Editing a minibinder against a blue copper domain protein

The target is a blue (type 1) copper domain-containing protein from Cytophagales, possibly just one domain of it: MKRSIMIVALLIGFVATGFAQEEAKVIKLDQTPGKFTKESLTLKPGKYIFEVTNAGVDHEVGFVIAPVVNGKEGDHIKAGYLPKAIKDGEKASSKVVELKAGTYNYFCPLNPTPHYQIIVKD

The starting binder has 64 residues: MEKLFKKIKKRIDKMPPKEARNFLRHLIKWLEDVGPDLGGFDPETYERELKYFQKKYEELKKQQ

The predicted pose of the binder on its target:
């Protein structure tokens, strides 16, 4: 009884304080040979963490996000990089990436993959 | 890592020049931004492969 009550109280406390930083939503993306299994994203403006899994590529993969402005792909968003190239069966997460309304691409230069679209709109 | 770069080199050789230049631009930028420590590369391998891709990129630019 006491332990269950303390666990609930701790969970409530963590939820209240932890969510001050929880503006970032986790987007999970899997890579297979030559592609991501999700081939587009439509998101609201906000903060995101991209969790990328190497799901069957027999060498290391990475991750890139870049804005698209007037139909041109811009410079890489460094916060979107994974902390290391990941081997088959591994996953890693980007830092927090803030996406504003507009268009972005995501891709992997190592796999490699096509450049897939992210549409960010309200 | 050796399999990765061997496959990349083979793929570049099959690409049309415009596609190869764009692919190399992204690959080189990624390599430079992540560096050997963050990318998990052996530093000697990182330096050798980065120089190879930079040289290939410059060669393809001259063919435009």
């Amino acid at each position: 009884m006491k332990r269950s009550i303390m666990i609930v109280a701790l969970l409530i406390g963590f939820v209240a304080t932890g969510f001050a930083q929880e503006e970032a939503k986790v987007i999970k993306l899997d890579q297979t040979p030559g592609k991501f299994t999700k081939e587009s994203l439509t998101l609201k403006p906000g903060k995101y963490i991209f969790e990328v899994t190497n799901a069957g590529v027999d060498h290391e993969v990475g991750f890139v996000i870049a804005p698209v402005v007037n139909g041109k792909e811009g410079d890489h968003i460094k916060a979107g990089y994974l902390p290391k190239a990941i081997k088959d069966g591994e996953k890693a997460s980007s830092k927090v990436v803030e996406l504003k309304a507009g268009t972005y691409n995501y891709f992997c230069p190592l796999n490699p993959t096509p450049h897939y679209q992210i549409i960010v709109k309200d | 890592m050796e399999k990765l770069f061997k496959k990349i080199k083979k793929r570049i050789d099959k690409m049309p020049p415009k596609e190869a230049r764009n692919f190399l631009r992204h690959l080189i930028k990624w390599l430079e931004d992540v560096g050997p420590d963050l990318g998990g590369f052996d530093p000697e391998t990182y330096e050798r492969e980065l120089k190879y891709f930079q040289k290939k990129y410059e060669e393809l630019k001259k063919q435009q």

The site is mostly loops. It offers acidic Asp58 and Glu60, a largely nonpolar patch around Tyr81, Pro109, Leu110 and Pro112, and a mixed surface including His76, Lys78, Phe107 and His115. The binder meets it with two helices. Throughout, residues numbered 58 or higher are the target's, and lower numbers are the binder's.

All structures and binding outcomes here come from computation, not measurement. Each trial edits the incumbent, the best design so far.

Trial 1. Lys3Leu replaces a lysine in the binder's first helix that forms a salt bridge with target Asp58. Predicted binding is essentially unchanged, and the incumbent stays. Leucine only grazes Asp58, suggesting that this bridge is dispensable, perhaps because binder Lys7 pairs with the same aspartate.

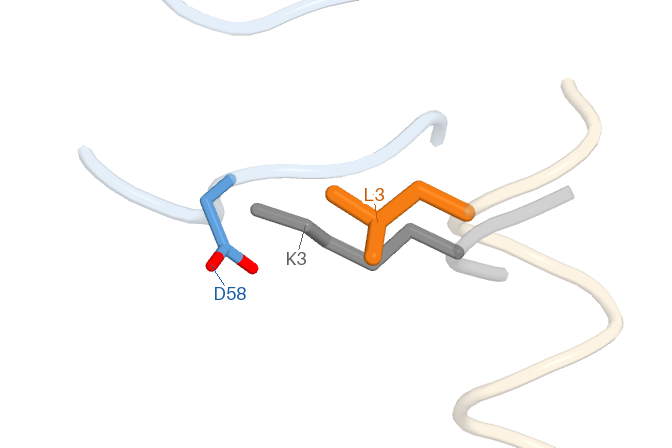
Lys3Leu beside Asp58, with the old side chain in gray, the new one in orange and the target in blue. Throughout, dashed lines are the polar contacts of just the one model drawn; only those that persist from model to model count as bonds in the text.

Trial 2. Lys3Phe/Leu4Ala/His26Phe changes that lysine, a leucine resting on target His59 and Leu110, and a second-helix histidine that hydrogen-bonds to Glu73 and His76. The set is predicted to destabilize the complex severely. Phe3 meets Asp58 and His59, Ala4 keeps only His59, and Phe26 retains the histidine's contact with Phe107 and His115. Phenylalanine cannot supply the hydrogen bonds, a plausible cost, though the three edits cannot be separated.

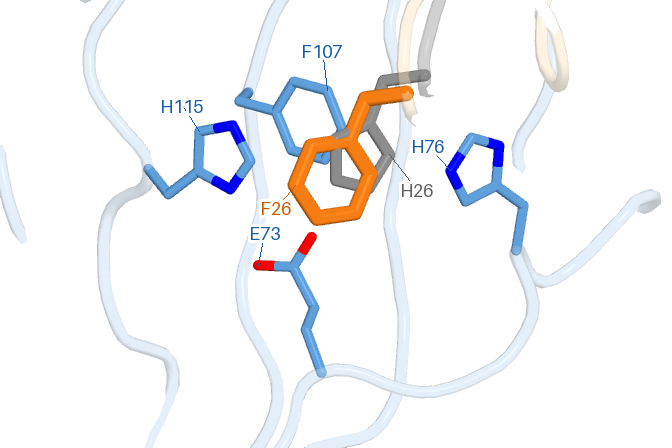
His26Phe with target Glu73, His76, Phe107 and His115.

Trial 3. Val34Ile enlarges a second-helix residue lying against target Tyr81. The edit is predicted to be tolerated, without displacing the incumbent. Isoleucine touches the same ring, and its extra carbon apparently adds little.

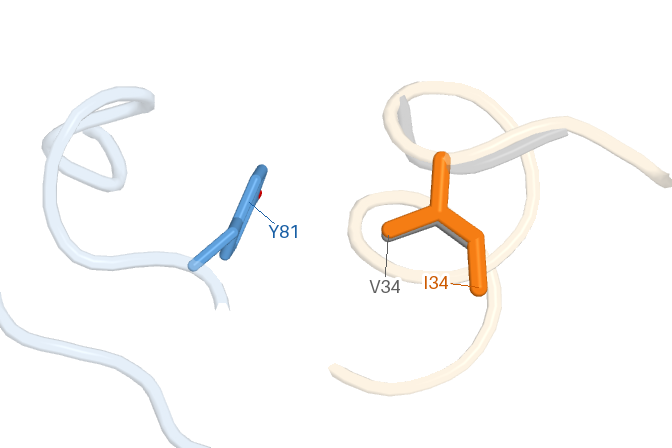
Val34Ile next to target Tyr81.

Trial 4. Met1Tyr/Ile8Tyr/His26Met alters the binder's first residue, which contacts target Glu60, an isoleucine that brushes Leu110, and the histidine bonded to Glu73 and His76. By the model, this variant is far less likely to bind. It cannot be placed reliably on the target, so there are no new contacts to explain the loss.

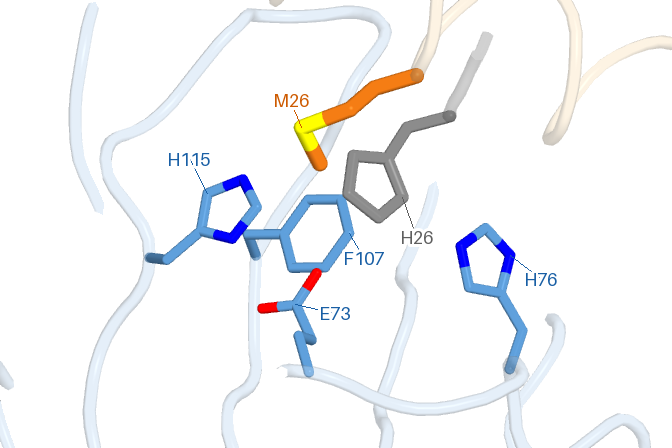
His26Met with target Glu73, His76, Phe107 and His115.

Trial 5. Asp33Tyr replaces a second-helix aspartate that makes a salt bridge with target Lys78 and a hydrogen bond with Tyr81. Predicted binding is sharply reduced. The new ring lies against Tyr81 but makes neither polar interaction, and binder Met1, Phe23 and His26 each lose a contact. A bulky ring may fit poorly where a short polar group sat, unsettling the wider interface.

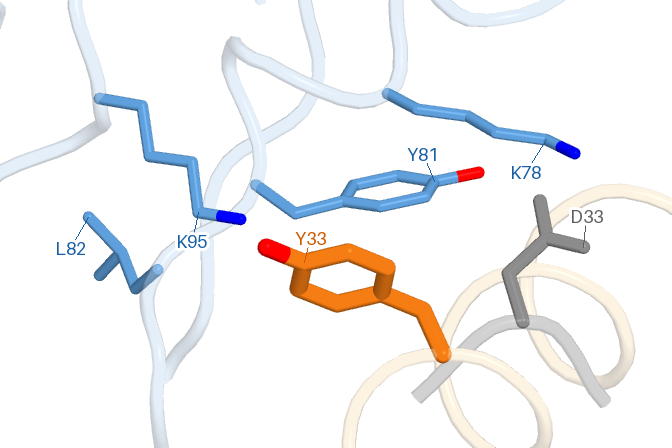
Asp33Tyr with target Lys78, Tyr81 and Leu82.

Trial 6. Lys3Tyr/Trp30Ile/Asp33Phe changes the binder's partners for Asp58 and Lys78, along with a second-helix tryptophan spanning target Tyr81, Pro109 and Leu110. The combination is predicted to be very damaging. No dependable bound structure emerges, so it is only a guess that shrinking residue 30 and removing the polar group at 33 weakens the fit around Tyr81.

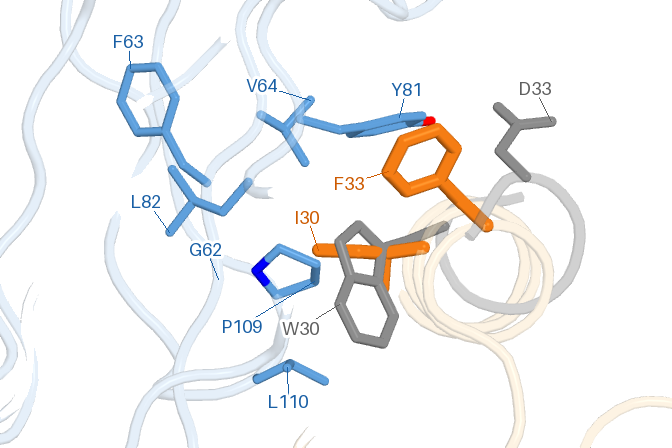
Trp30Ile and Asp33Phe with target Val64, Tyr81, Pro109 and Leu110.

Trial 7. Lys7Arg/Ile8Val/Leu27Lys edits a lysine paired with target Asp58 and two lightly engaged binder residues, Ile8 near Leu110 and Leu27 near Pro109 and Leu110. Together they are predicted to impair binding greatly. Arg7 keeps the salt bridge, Val8 still skims Leu110, and Lys27 settles against it. The contacts show no clear cause, although a charge beside this nonpolar patch could be costly.

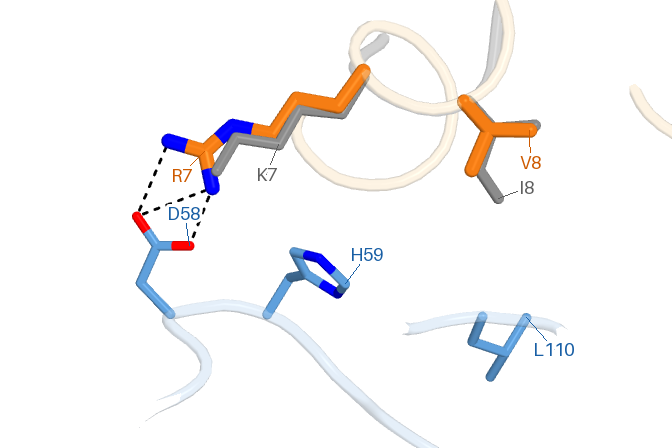
Lys7Arg and Ile8Val with target Asp58, His59 and Leu110.

Trial 8. Leu4Tyr/Lys7His/Leu38Phe replaces the leucine on target His59 and Leu110, a lysine bridging to Asp58, and a loop leucine just reaching Pro83 and Lys84. Predicted binding stays about level, and the incumbent remains. Tyr4 keeps both partners and hydrogen-bonds to the Pro109 backbone, while Phe38 lies along Leu82 through Ala85. His7 lets go of Asp58, so gains and losses may cancel.

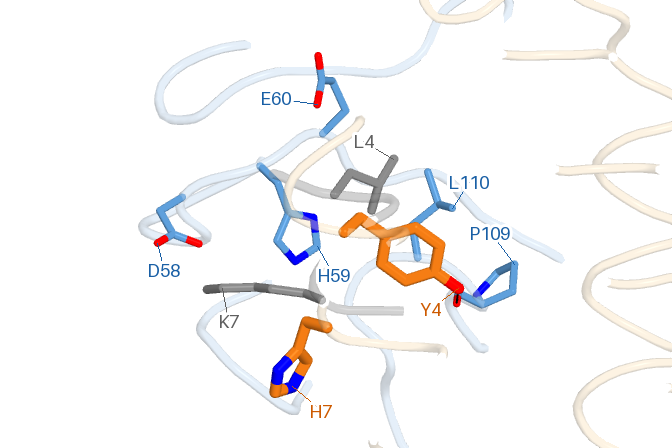
Leu4Tyr and Lys7His with target Asp58, His59, Pro109 and Leu110.

Trial 9. Phe23Asp/Asp33Val/Leu38Gly changes a second-helix ring resting on target Pro112, the aspartate that engages Lys78 and Tyr81, and the loop leucine near Lys84. The model makes this variant much less likely to bind. Asp23 finds no lasting partner, and Val33 touches Tyr81 without a hydrogen bond. Either loss might outweigh the backbone hydrogen bond that Gly38 gains with Lys84.

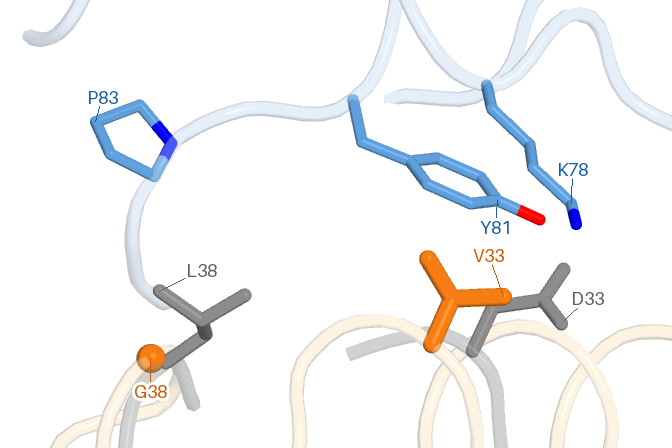
Asp33Val and Leu38Gly with target Lys78, Tyr81 and Pro83.

Trial 10. Leu4Ala/Leu27Gln/Asp33Asn edits the leucine on target His59 and Leu110, the leucine skimming Pro109 and Leu110, and the aspartate bonded to Lys78 and Tyr81. The set is predicted to be tolerated, but is not carried forward. Ala4 gives up Leu110, which binder Met1 and Phe5 now touch, and Gln27 hydrogen-bonds to the Pro109 backbone. The salt bridges from positions 7 and 33 disappear, yet Asn33 keeps the Tyr81 hydrogen bond. That bond may matter more than the charge, though the other edits could be compensating.

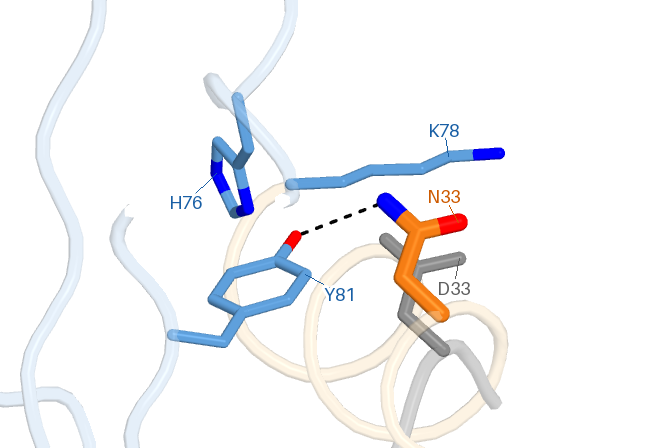
Asp33Asn with target His76, Lys78 and Tyr81.

Trial 11. Asp33Val changes only the binder aspartate that engages target Lys78 and Tyr81. It is predicted to destabilize the complex strongly. Valine touches both residues but bonds with neither, and binder His26 loses its hydrogen bond to His76. Alongside the tyrosine and asparagine variants, this suggests that position 33 needs a compact group able to hydrogen-bond to Tyr81.

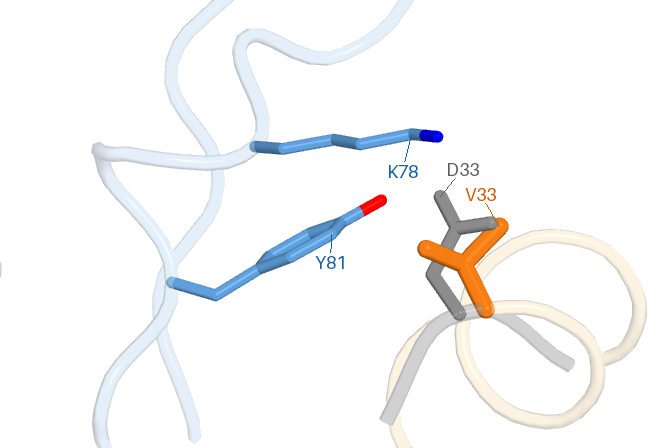
Asp33Val beside target Lys78 and Tyr81.

Trial 12. Met1Tyr replaces the terminal methionine, which rests on target Glu60 and makes a backbone hydrogen bond to it. Predicted binding is reduced. Tyrosine preserves both interactions and also reaches Ala85, so the contacts do not explain the decline.

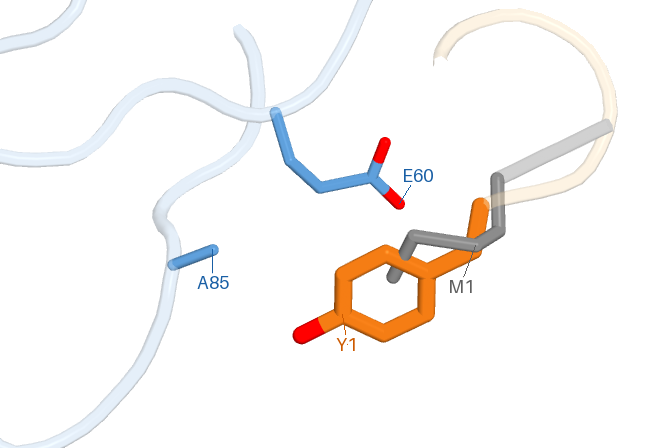
Met1Tyr with target Glu60 and Ala85.

Trial 13. Leu4Tyr/Arg11Lys/Trp30Ser alters the leucine on target His59 and Leu110, a first-helix arginine against Pro112, and the tryptophan across Tyr81, Pro109 and Leu110. These edits are predicted to impair binding severely. Tyr4 keeps its partners and adds a backbone hydrogen bond to Glu60, but Lys11 disengages and Ser30 scarcely reaches Pro109. The binder shifts, and His26 loses its His76 bond and its contact with Phe107 and His115. Removing the large nonpolar side chain at 30 probably contributes, though it is not tested alone.

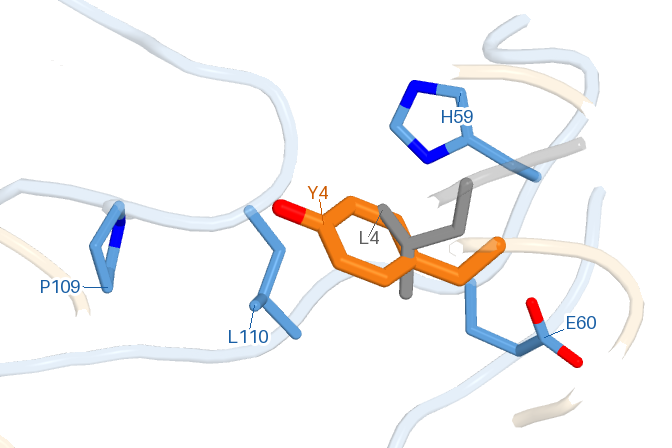
Leu4Tyr with target His59, Glu60, Pro109 and Leu110.

Trial 14. Trp30Phe puts a smaller aromatic in place of the tryptophan on target Tyr81, Pro109 and Leu110. The edit is predicted to improve binding, and this design becomes the incumbent. Phe30 keeps those partners and adds Val64, while binder Ile8 closes onto Leu110. The smaller ring seems to seat better in the nonpolar patch. The salt bridge from Asp33 to Lys78 is lost, further evidence that it is optional.

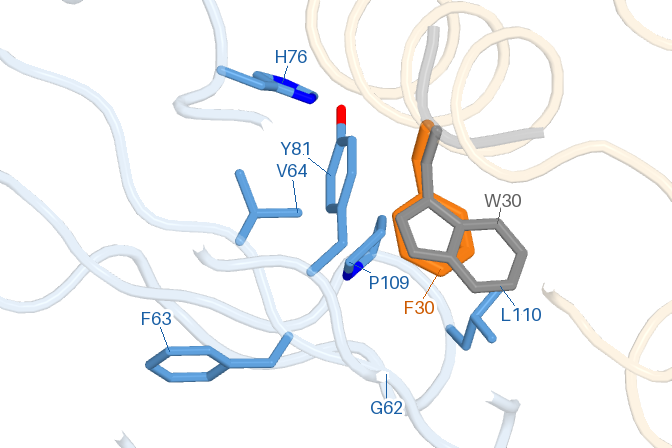
Trp30Phe with target Val64, Tyr81, Pro109 and Leu110.

Trial 15. Met1Arg, made on the Phe30 design, replaces the methionine that touches target Glu60 and forms a backbone hydrogen bond with it. Predicted binding is much the same, so methionine stays. Despite its opposite charge, arginine makes only glancing contact with Glu60, suggesting that the terminal hydrogen bond contributes little.

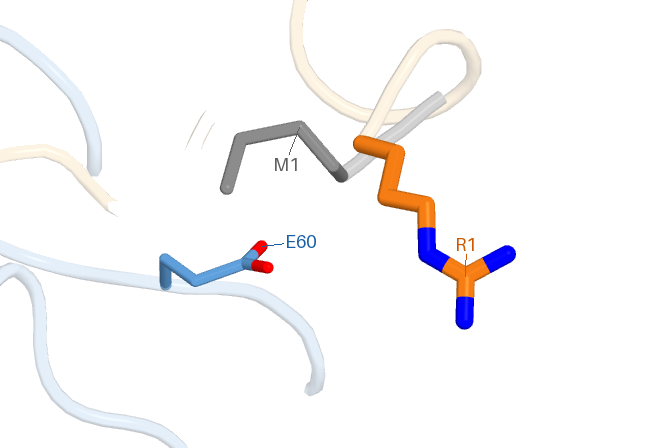
Met1Arg near target Glu60.

Trial 16. Asn22Phe/His26Asn/Lys29Glu changes three second-helix residues. Asn22 has no stable partner, His26 bonds to target Glu73 and His76 while touching Phe107 and His115, and Lys29 rests on His76 near the similarly charged Lys78. The set is predicted to be advantageous, and all three edits join the incumbent. Phe22 takes over the His115 contact, Asn26 keeps the His76 bond and Phe107 contact, and Glu29 hydrogen-bonds to the His76 backbone. The new packing, the new bond and relief of repulsion from Lys78 may all help, although Glu29 now sits near negative Asp75. No single edit can be credited.

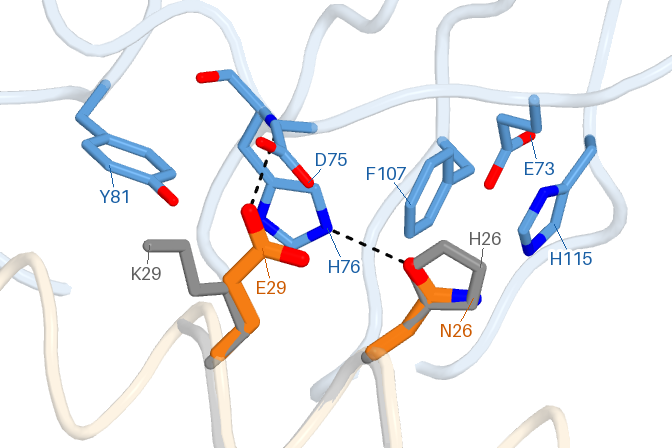
His26Asn and Lys29Glu with target Glu73, Asp75, His76, Phe107 and His115.

Trial 17. Ala20Gly/Val34Met/Glu49Asp edits the valine on target Tyr81 and two residues, in the second and third helices, that make no consistent target contact. Predicted binding hardly moves, and the incumbent stands. Met34 reaches Lys84 as well as Tyr81, and binder Leu38 meets Ala85. However, Gly39 and Phe41 lose their interactions with Ala85, and Lys3 loses its salt bridge, which may make this an even trade.

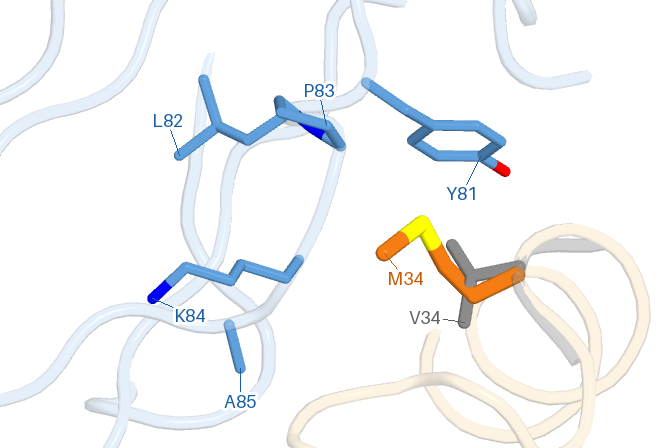
Val34Met with target Tyr81, Lys84 and Ala85.

Trial 18. Asp37Asn neutralizes a binder loop residue with no regular partner on the target. It is predicted to be tolerated, leaving the incumbent in place. Asparagine is equally unengaged, which probably explains the lack of effect.

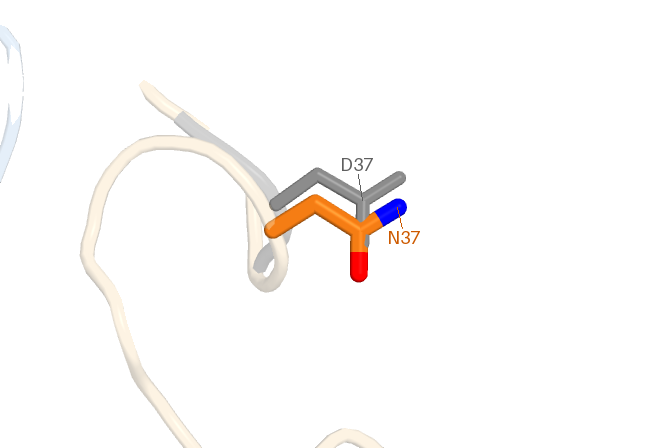
Asp37Asn, with no target residue close enough to be drawn.

The best design comes from trial 16 and carries Asn22Phe/His26Asn/Lys29Glu/Trp30Phe. Its predicted binding is greatly improved over the start, and its interface is modelled with confidence.

The final sequence is: MEKLFKKIKKRIDKMPPKEARFFLRNLIEFLEDVGPDLGGFDPETYERELKYFQKKYEELKKQQ

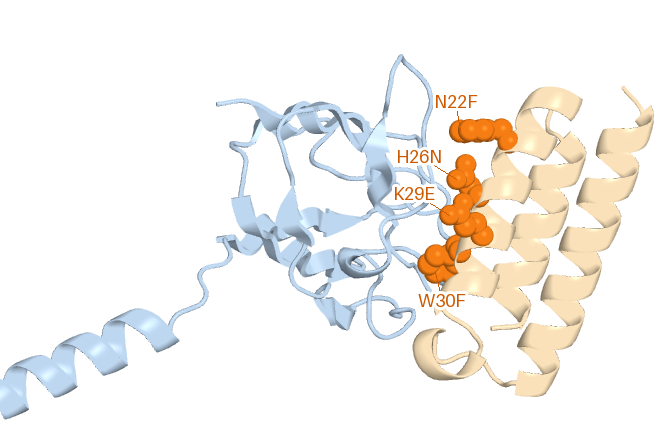
The whole final complex, with the target in pale blue, the binder in pale orange and side chains that differ from the start as orange spheres.

The predictions favor a binder that covers the target's nonpolar patch and places hydrogen bonds beside it. At binder position 30, phenylalanine does better than tryptophan, touching target Gly62, Val64, Tyr81, Pro109 and Leu110. Binder Leu4, Ile8, Arg11, Phe23 and Val34 extend that packing. Position 33 appears to need a short hydrogen-bonding partner for Tyr81, either aspartate or possibly asparagine. Around target His76 and His115, the favored combination is an aromatic at 22 with polar groups at 26 and 29 that bond to His76.

The edges look more forgiving. Binder Lys3 and Lys7 pair with target Asp58, though neither bridge seems essential by itself. Loop residues 38 and 39 meet Lys84 and Ala85 through backbone hydrogen bonds, and position 34 accepts other nonpolar side chains. The predictions argue against valine or a bulky ring at 33 and tyrosine at 1. Less certainly, because these edits came in groups, they also discourage a nonpolar residue at 26, a new charge at 23 or 27, and a smaller, nonaromatic side chain at 30.